The target was a CENP-V/GFA domain-containing protein from Pleosporales.

Target sequence: MPTGGCMCGNVRYEVQGDMEAQILCHCYDCRKISGTTYSTNALQSKDGFKILQGTPKEHKKTADSGSNITSFFCGDCGSTMWRESDSYTGKMIIKVGTLDDHSILDNFSTKIELFTKNRPKWVGTQEGAAQK

Starting antibody Fv, numbered sequentially along each chain: VH: EVQLQESGPSLVKPSQTLSLTCSVTGDKSKVHSWSWIRKFPGNKLEYMGYIGKKGSEYYHPSLKSRISITRDTSKNQYYLQLNSVTTEDTATYYCASSTSNVWGAGTTVTVSS VL: DIVLTQSPATLSVTPGDSVSLSCRASQSVAFFLHWYQQKSHESPRLLIKYELLQESGIPSRFSGSGSGTDFTLSINSVETEDFGMYFCQQEADSPYTFGGGTKLEIK

The two are predicted to dock like this:
């Protein structure tokens, strides 16, 4: 059963179930959230998700579509652990780097790249992934 | 592999409650939610709702006052109850696993006097 | 409610033809758009999830594309087993809705 949490350990979660889509997002918000060139995400059902410890802080942003997107992060160490949108309310977007089992990220197979127009020239395209 | 089978009456009188059972067999470790979908005469599909492994529920707003989706995990069975049926509830009813995208064969229910 | 409009209602083709089936959403559903096939006397089968992702075991001739409101299921070189109904479904907002379907039939 996969577990994860923030860098400092104050917020802990578990998430059961399969990844429904494995996504790299090149949008500028994801750059700011991750501090890197893209975010690495697992889209999946909220049904298997449970907070085990602590209380994440929330940051809500309204997208151009009018949808609210909420980032859930640790108020002590700043780690963003997952995001949710009111446009797909039964789903969540796990930041895969916050999962405890490093083999999950080691074996990650990207299925979709989003906002690829923003990809820096020095960042390679993920082979076999759909380009949006 | 997950296998799904619907069972229940094929004929229900107006104003009665429609009760259907979805029996789940096979590798259930990857399945966390079960859905009910119906297909009306004329090929119109309606997503009726679901129940999650940890009790999450969703119901179509137009059905919310008359629908109940429940489970008995000891029997690996998931249930649909639809109260106060009319002839407009005549349809083929399917259960489906949202995580493995497996559908049952469907069961046709006619609502008629 | 998000309305999904599928066109054409019926598409008559000869095996070997390449075809495109359209699904238009009344508002953006991002990529939360799925495609199902239903052959006569069978239950629906998921072909493509999240606009683009082909399900395991689905032939490579099926592919999806879209723009948040306008989606296409493409079948490259239709096979005889492909005839039947095709439905799109959105999972972006409640209530989750299906399109009215496109019937793919032999010419």
């Amino acid at each position: 059963m996969p577990t994860g949490g923030c860098m400092c350990g104050n917020v802990r979660y578990e998430v059961q179930g399969d990844m429904e889509a494995q996504i790299l997002c090149h949008c500028y918000d994801c750059r700011k959230i991750s501090g890197t060139t893209y975010s690495t995400n697992a889209l999946q059902s909220k049904d298997g998700f449970k907070i085990l410890q602590g209380t994440p802080k929330e940051h809500k942003k309204t997208a151009d579509s009018g949808s609210n997107i909420t980032s859930f992060f640790c108020g002590d160490c700043g780690s963003t652990m997952w995001r949710e949108s009111d446009s797909y309310t039964g789903k969540m977007i796990i930041k895969v780097g916050t999962l405890d089992d490093h083999s999950i990220l080691d074996n990650f197979s990207t299925k979709i790249e989003l906002f690829t127009k923003n990809r820096p020239k020095w960042v390679g395209t993920q082979e076999g992934a759909a380009q949006k | 592999e997950v296998q799904l089978q619907e069972s229940g009456p094929s004929l229900v009188k107006p104003s009665q409650t429609l009760s259907l059972t979805c029996s789940v067999t096979g590798d259930k470790s990857k399945v966390h939610s079960w859905s009910w979908i119906r297909k009306f005469p004329g090929n119109k599909l309606e997503y009726m709702g679901y129940i999650g492994k940890k009790g999450s529920e969703y119901y179509h707003p137009s059905l919310k006052s008359r629908i109940s989706i429940t489970r008995d995990t000891s029997k690996n069975q998931y249930y649909l109850q639809l109260n106060s049926v009319t002839t407009e509830d005549t349809a083929t009813y399917y259960c489906a696993s949202s995580t493995s995208n497996v559908w049952g064969a469907g069961t046709t229910v006619t609502v008629s006097s | 409610d998000i309305v999904l409009t599928q066109s054409p209602a019926t598409l008559s083709v000869t095996p070997g033809d390449s075809v495109s089936l359209s699904c238009r959403a009344s508002q953006s559903v991002a990529f939360f758009l799925h495609w199902y096939q239903q052959k006569s006397h069978e239950s629906p089968r998921l072909l493509i999830k999240y606009e683009l992702l082909q399900e395991s075991g689905i032939p490579s001739r099926f592919s999806g594309s879209g723009s948040g409101t306008d989606f296409t299921l493409s079948i490259n070189s239709v096979e005889t087993e492909d005839f039947g109904m095709y439905f799109c479904q959105q999972e972006a907002d409640s209530p989750y809705t299906f399109g009215g379907g496109t019937k793919l039939e032999i010419k």

None of these antibodies was made or assayed; all structures and effects on binding were computed.

The first variant combined heavy-chain Gly52 to Ala with light-chain Glu91 to Ala, a pair best regarded as a predicted downgrade to binding. In CDR-H2, alanine packed against target Asp47, which glycine had only grazed. In CDR-L3, glutamate had formed a salt bridge with target Lys91, whereas alanine merely brushed target Ser87 and Tyr88. Losing the charge pair may have mattered in this setting, but the substitutions were not tested apart. The starting sequence remained the parent.

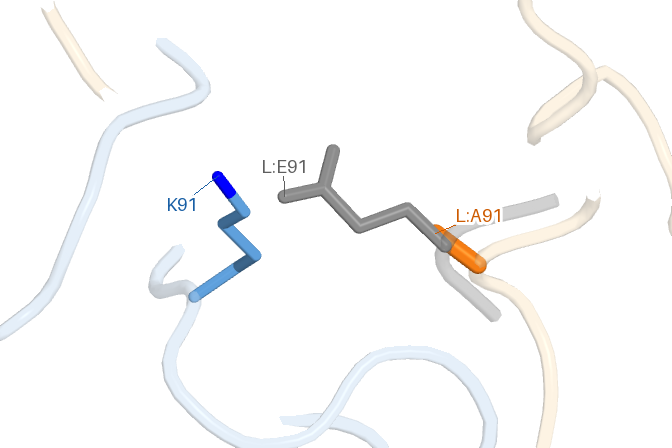
Light-chain Glu91 to Ala near target Lys91, with the old side chain in gray, the new one in orange and target residues in blue. Dashes in these pictures mark polar contacts in a single prediction; the text goes by what most predictions agree on, which may be fewer bonds.

The antibody was next changed by light-chain Leu52 to Val, and predicted binding was enhanced. This CDR-L2 residue had rested on target Ala130 and Lys132; as valine it rested on Ala130 and Ile112. The shorter, branched side chain may have fitted this nonpolar strand surface more closely. The gain came even though light-chain Phe31 left target Leu43, and light-chain Ala92 and Asp93 lost backbone hydrogen bonds to target Tyr88 and Ser87, respectively. This variant became the parent sequence.

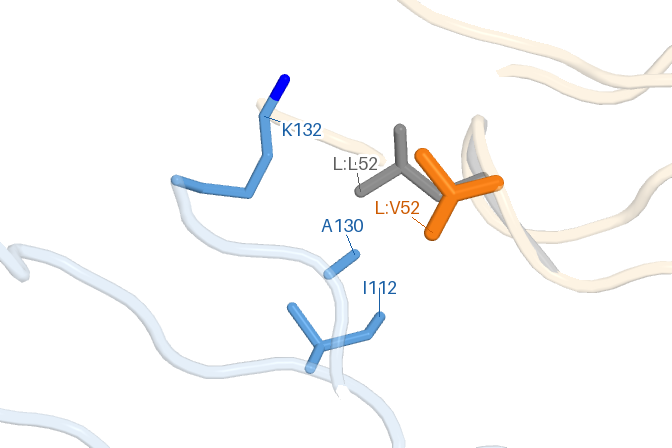
Light-chain Leu52 to Val, with target Ile112, Ala130 and Lys132.

Between the parent sequence and a variant carrying heavy-chain Gly52 to Asp and light-chain Tyr50 to Phe, Glu51 to Gln and Val52 to Ile, the parent was predicted to be the far better binder. The variant could not be placed reliably on the target. In the parent, light-chain Tyr50 had hydrogen-bonded to target Glu20, and Glu51 had paired with target Lys132. Phenylalanine lacks the hydroxyl and glutamine the charge that these CDR-L2 contacts used, while the new aspartate might have been repelled by target Asp47. No single cause could be assigned, and the parent was kept.

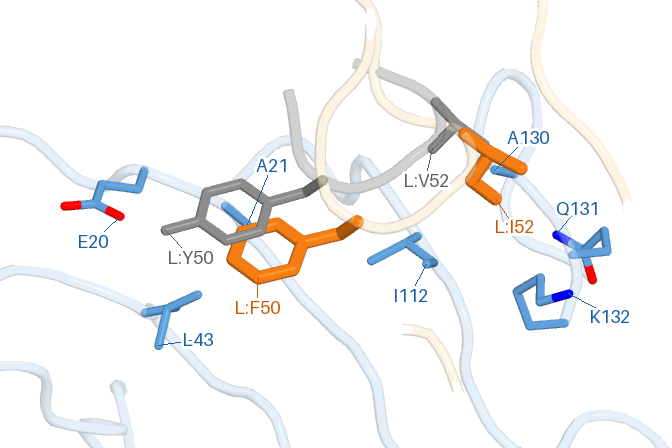
Light-chain Tyr50 to Phe and Val52 to Ile, with target residues including Glu20, Leu43, Ile112 and Ala130.

With heavy-chain Lys54 to Arg, the modelled grip on the target neither tightened nor loosened appreciably. The CDR-H2 lysine had hydrogen-bonded to the backbone of target Phe49. Arginine instead bonded to the backbone of target Asp47, formed a salt bridge with Glu14 and packed against Asp47 and Lys50. Its positive charge lay close to that of target Lys50, which may have offset the new attraction. The substitution was not retained.

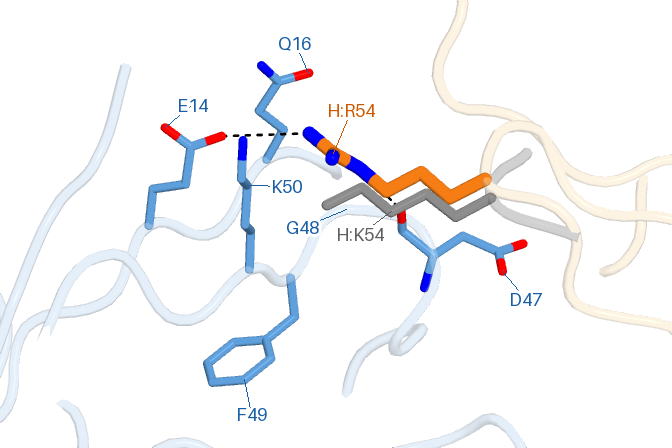
Heavy-chain Lys54 to Arg, with target residues including Glu14, Asp47, Phe49 and Lys50.

Heavy-chain Tyr50 to Val, together with light-chain Phe31 to Trp, Tyr50 to His and Glu91 to Tyr, amounted to a large predicted downgrade. No dependable binding geometry emerged. The parent's light-chain Phe31, in CDR-L1, had lain on target Ile23, Ile112 and Leu114, where tryptophan may have been too bulky. The variant also replaced the light-chain partners of target Glu20 and Lys91, and shortened a CDR-H2 residue that had skimmed target Thr89 and Gly90. Any of these could have contributed, and the parent stood.

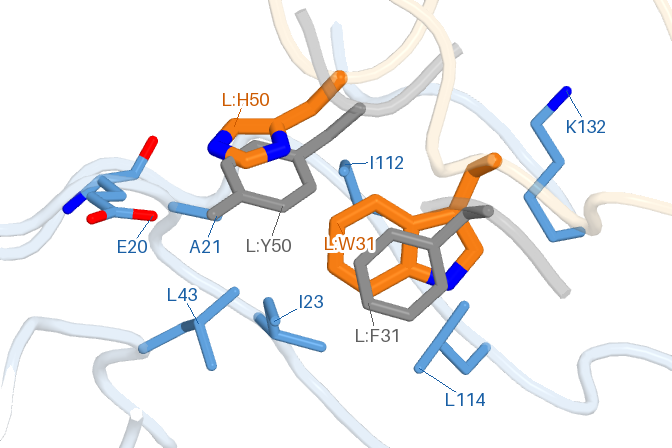
Light-chain Phe31 to Trp and Tyr50 to His, with target residues including Glu20, Ile23, Ile112 and Leu114.

Light-chain Glu51 to Tyr and Glu91 to Asn were introduced together, and a severe impairment of binding was predicted. The position of the antibody on the target became uncertain. Both glutamates had formed salt bridges, with target Lys132 and Lys91 respectively, and neither neutral replacement could supply the same attraction. The variant was discarded.

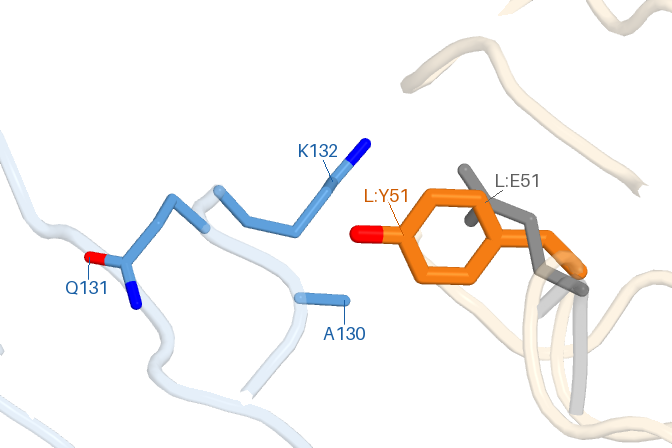
Light-chain Glu51 to Tyr, with target Ala130, Gln131 and Lys132.

Of the parent sequence and the heavy-chain Tyr50 to Phe variant, neither was clearly the better binder in the predictions. Tyrosine had made only marginal contact with target Thr89 and Gly90, whereas phenylalanine packed on Thr89. Light-chain Tyr96 gained a hydrogen bond to the backbone of that threonine, and light-chain Glu91 lost its salt bridge with target Lys91. These changes may have balanced, and the heavy-chain hydroxyl appeared dispensable here. The parent was kept.

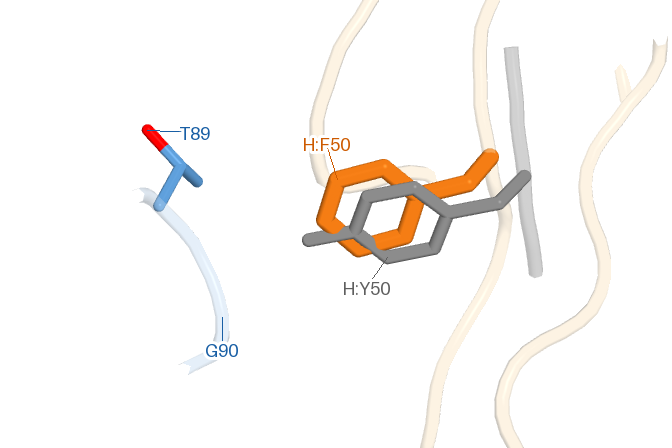
Heavy-chain Tyr50 to Phe, with target Thr89 and Gly90.

The computed grip of a variant with heavy-chain Lys54 to Met and light-chain Phe31 to Met was essentially unchanged. Heavy-chain Met54 gave up the lysine's bond to the backbone of target Phe49, but packed on target Asp47 and hydrogen-bonded to it through its own backbone. The backbone of heavy-chain Ser56 also bonded to Asp47. Light-chain Met31 kept target Ile23 but no longer packed on Ile112 or Leu114. Gains on one chain may have compensated for losses on the other; neither substitution was carried forward.

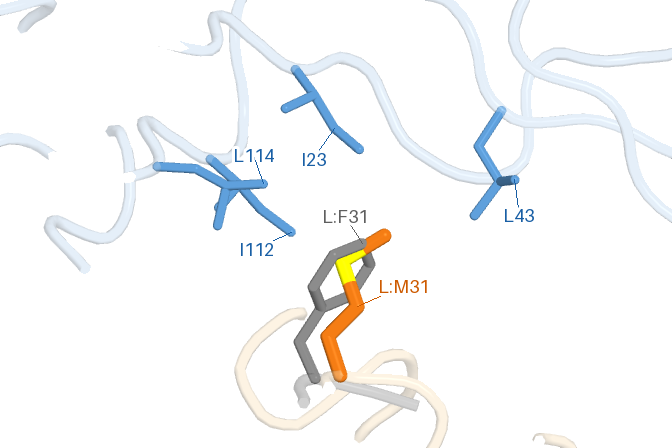
Light-chain Phe31 to Met, with target Ile23, Leu43, Ile112 and Leu114.

Light-chain Glu51 to Tyr, paired with light-chain Glu91 to Asp, was a major downgrade to predicted binding. The complex could not be modelled with confidence. Aspartate preserved the charge that had faced target Lys91, although with shorter reach, and this did not rescue the design. The tyrosine, which removed the acidic partner of target Lys132, was shared with the earlier Asn91 variant and was therefore a plausible common cause, though it was never tested alone. The parent was unchanged.

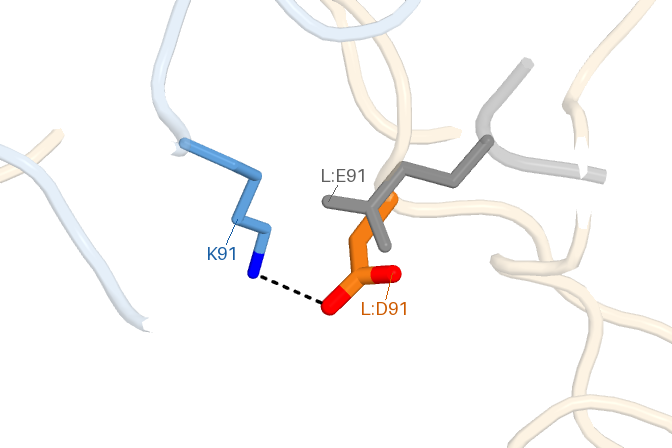
Light-chain Glu91 to Asp, with target Lys91.

The antibody was altered by heavy-chain Tyr50 to His and light-chain Phe31 to Tyr, and predicted binding was greatly impaired. Histidine only grazed target Thr89, and the new tyrosine covered target Ile23, Ile112 and Leu114 as phenylalanine had. Light-chain Glu51 gained packing on target Lys132. However, heavy-chain Thr99 left target Glu20, light-chain Phe32 left target Leu43, and light-chain Glu91 lost its salt bridge. A hydroxyl may have been unwelcome on the nonpolar patch, but the contacts did not fully explain so large a drop. The parent was retained.

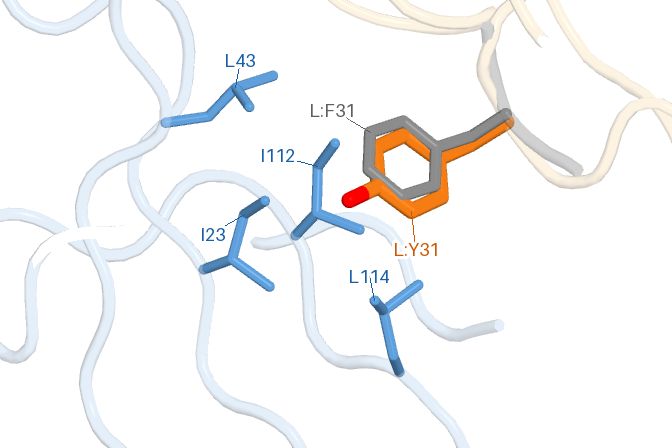
Light-chain Phe31 to Tyr, with target Ile23, Leu43, Ile112 and Leu114.

When the parent sequence was compared with a variant bearing light-chain Phe31 to Ile and Leu53 to Ile, the variant was the better predicted binder. Ile31 touched target Ile23, Ile112 and Leu114 more lightly than the ring had. In CDR-L2, Ile53 kept the leucine's packing on target Ala21, Lys111 and Ile112, while heavy-chain Val31 newly packed on target Gly48. Compact, branched side chains may have let the antibody seat better, although the contacts offered no clear explanation. Both substitutions entered the parent sequence.

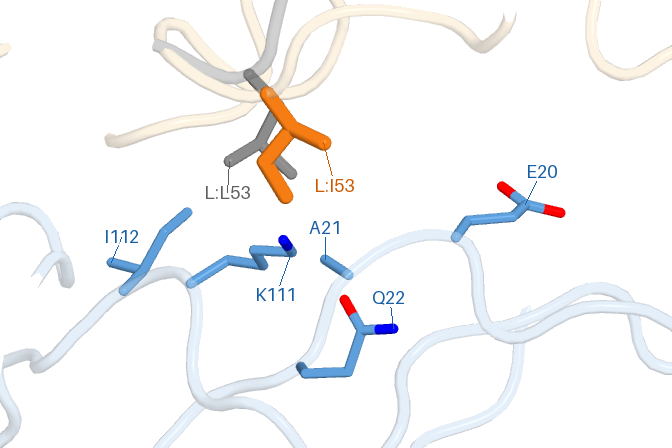
Light-chain Leu53 to Ile, with target residues including Ala21, Lys111 and Ile112.

With heavy-chain Val31 to Leu and Ser98 to Asp, and light-chain Tyr50 to Met and Tyr96 to Ile, the predicted grip loosened. Leu31, in CDR-H1, lost the valine's packing on target Gln16 and Gly48. Asp98, in CDR-H3, made no consistent contact, where serine had grazed target Asp47. Met50 still packed on target Glu20, Ala21 and Leu43 but lost the hydrogen bond to Glu20, and Ile96 lost the tyrosine's bond to the backbone of target Ser87. Heavy-chain Ser33 also released target Asp47. New contacts from heavy-chain Lys54 and Ser56 to the target's Asp47–Phe49 segment apparently did not compensate, and the variant was dropped.

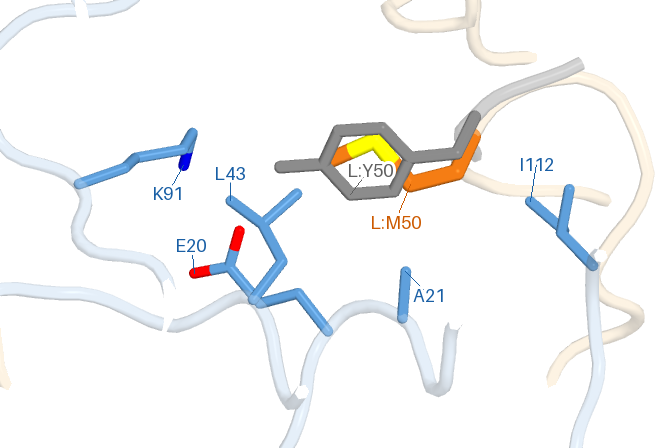
Light-chain Tyr50 to Met, with target residues including Glu20, Ala21 and Leu43.

The combination of light-chain Tyr50 to Ala and Tyr96 to Phe counted as a steep downgrade in modelled binding. No trustworthy complex was obtained. Alanine could provide neither the hydrogen bond to target Glu20 nor the ring that had covered Glu20, Ala21 and Leu43. Phenylalanine, in CDR-L3, lacked a hydroxyl to offer the backbone of target Ser87. Their separate effects were unresolved, and the parent was kept.

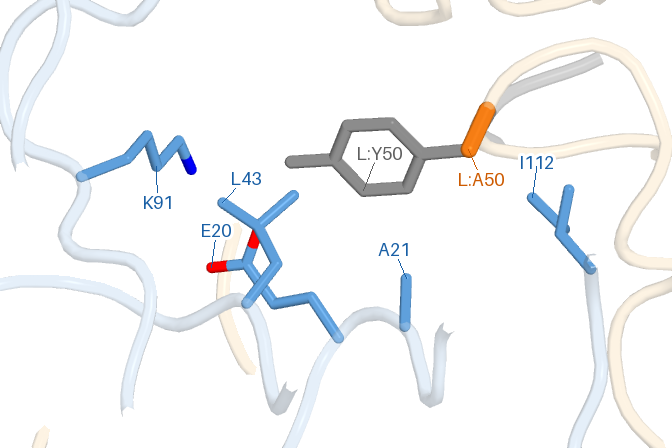
Light-chain Tyr50 to Ala, with target residues including Glu20, Ala21 and Leu43.

Heavy-chain Val31 to Ile was introduced with light-chain Glu51 to Asp, Glu91 to Gly and Ala92 to Ser, and the predicted result was enhanced binding. Heavy-chain Ile31 maintained packing on target Gln16 and Gly48, and Asp51 preserved the salt bridge with target Lys132. In this parent, Glu91 had only brushed target Ser87, Tyr88 and Lys91, so glycine removed no salt bridge. Ser92 lacked the alanine's backbone bond to Ser87, and both new CDR-L3 residues lay lightly against Ser87 and Tyr88. The contacts did not reveal the source of the gain. All four substitutions were carried into the parent sequence.

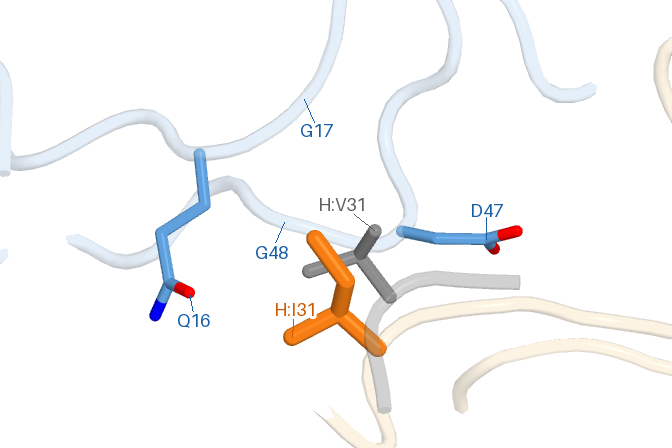
Heavy-chain Val31 to Ile, with target Gln16, Gly17, Asp47 and Gly48.

Neither the parent sequence nor the light-chain Ala30 to Glu variant had a clear advantage in computed binding. This CDR-L1 position made no persistent contact with the target as either residue, so the added charge presumably had no partner. Alanine was retained.

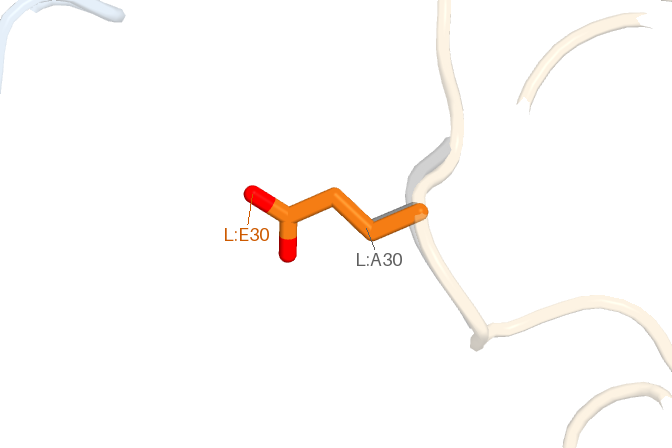
Light-chain Ala30 to Glu, with no target residue near enough to be drawn.

A variant with heavy-chain Ser29 to Arg, Tyr50 to Arg and Ser56 to Asp, plus light-chain Phe32 to Tyr, was predicted to hold the target about as tightly as the parent did. Heavy-chain residue 29 still only skimmed target Gln16, and residue 56 shifted its faint contact from target Asp47 to Lys46 while staying near Gly90. Arg50 bonded to both the backbone and side chain of target Thr89, where tyrosine had bonded to the backbones of Thr89 and Gly90. Light-chain Tyr32 added a hydrogen bond to target Tyr88 but lost packing on Leu43. These exchanges appeared roughly even, and the parent was kept.

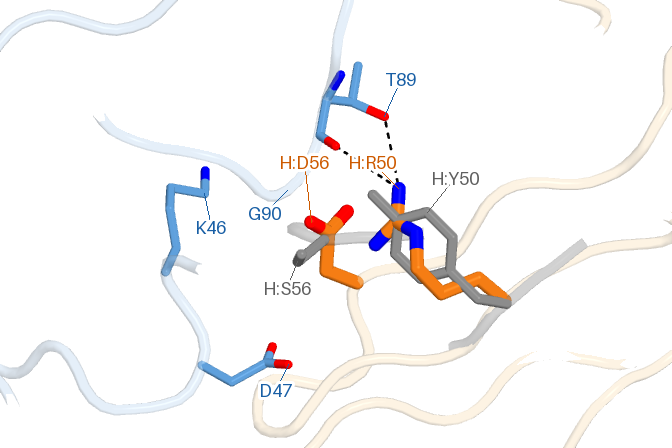
Heavy-chain Tyr50 to Arg and Ser56 to Asp, with target Lys46, Asp47, Thr89 and Gly90.

The best design overall carried heavy-chain Val31 to Ile and light-chain Phe31 to Ile, Glu51 to Asp, Leu52 to Val, Leu53 to Ile, Glu91 to Gly and Ala92 to Ser. It was predicted to bind far better than the starting antibody, through a confidently modelled interface.

Final sequence: VH: EVQLQESGPSLVKPSQTLSLTCSVTGDKSKIHSWSWIRKFPGNKLEYMGYIGKKGSEYYHPSLKSRISITRDTSKNQYYLQLNSVTTEDTATYYCASSTSNVWGAGTTVTVSS VL: DIVLTQSPATLSVTPGDSVSLSCRASQSVAIFLHWYQQKSHESPRLLIKYDVIQESGIPSRFSGSGSGTDFTLSINSVETEDFGMYFCQQGSDSPYTFGGGTKLEIK

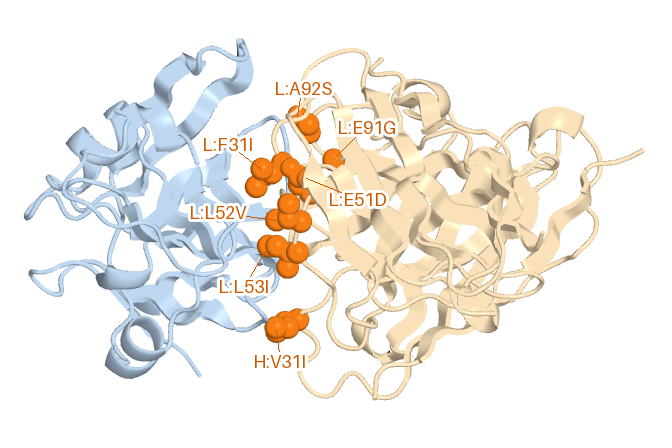
The final complex, with the target in pale blue, the antibody in pale orange and side chains that differ from the start as orange spheres.

Taken together, the predictions favored an interface centered on light-chain CDR-L2. Tyr50 supplied both a hydrogen bond to target Glu20 and a ring against Glu20, Ala21 and Leu43, and position 51 supplied an acid opposite target Lys132. Every variant that removed this tyrosine or this charge fared worse, although always in company with other substitutions. Branched nonpolar residues at light-chain 31, 52 and 53 suited the surface around target Ile112, with Val52 the only improvement shown in isolation. Light-chain Phe32 covered target Leu43 and Tyr88, and Tyr96 bonded to the backbone of Ser87.

On the heavy chain, the favored design placed a branched side chain at position 31 against target Gln16 and Gly48, Ser33 and Lys53 against the loop bearing Asp47, and Tyr50 against the backbone of Thr89 and Gly90. The salt bridge to target Lys91 was ultimately unnecessary, and added charge at light-chain 30 brought nothing. The predictions argued against combinations that put tryptophan or tyrosine at light-chain 31, neutralized light-chain 51, or replaced light-chain Tyr50 or Tyr96.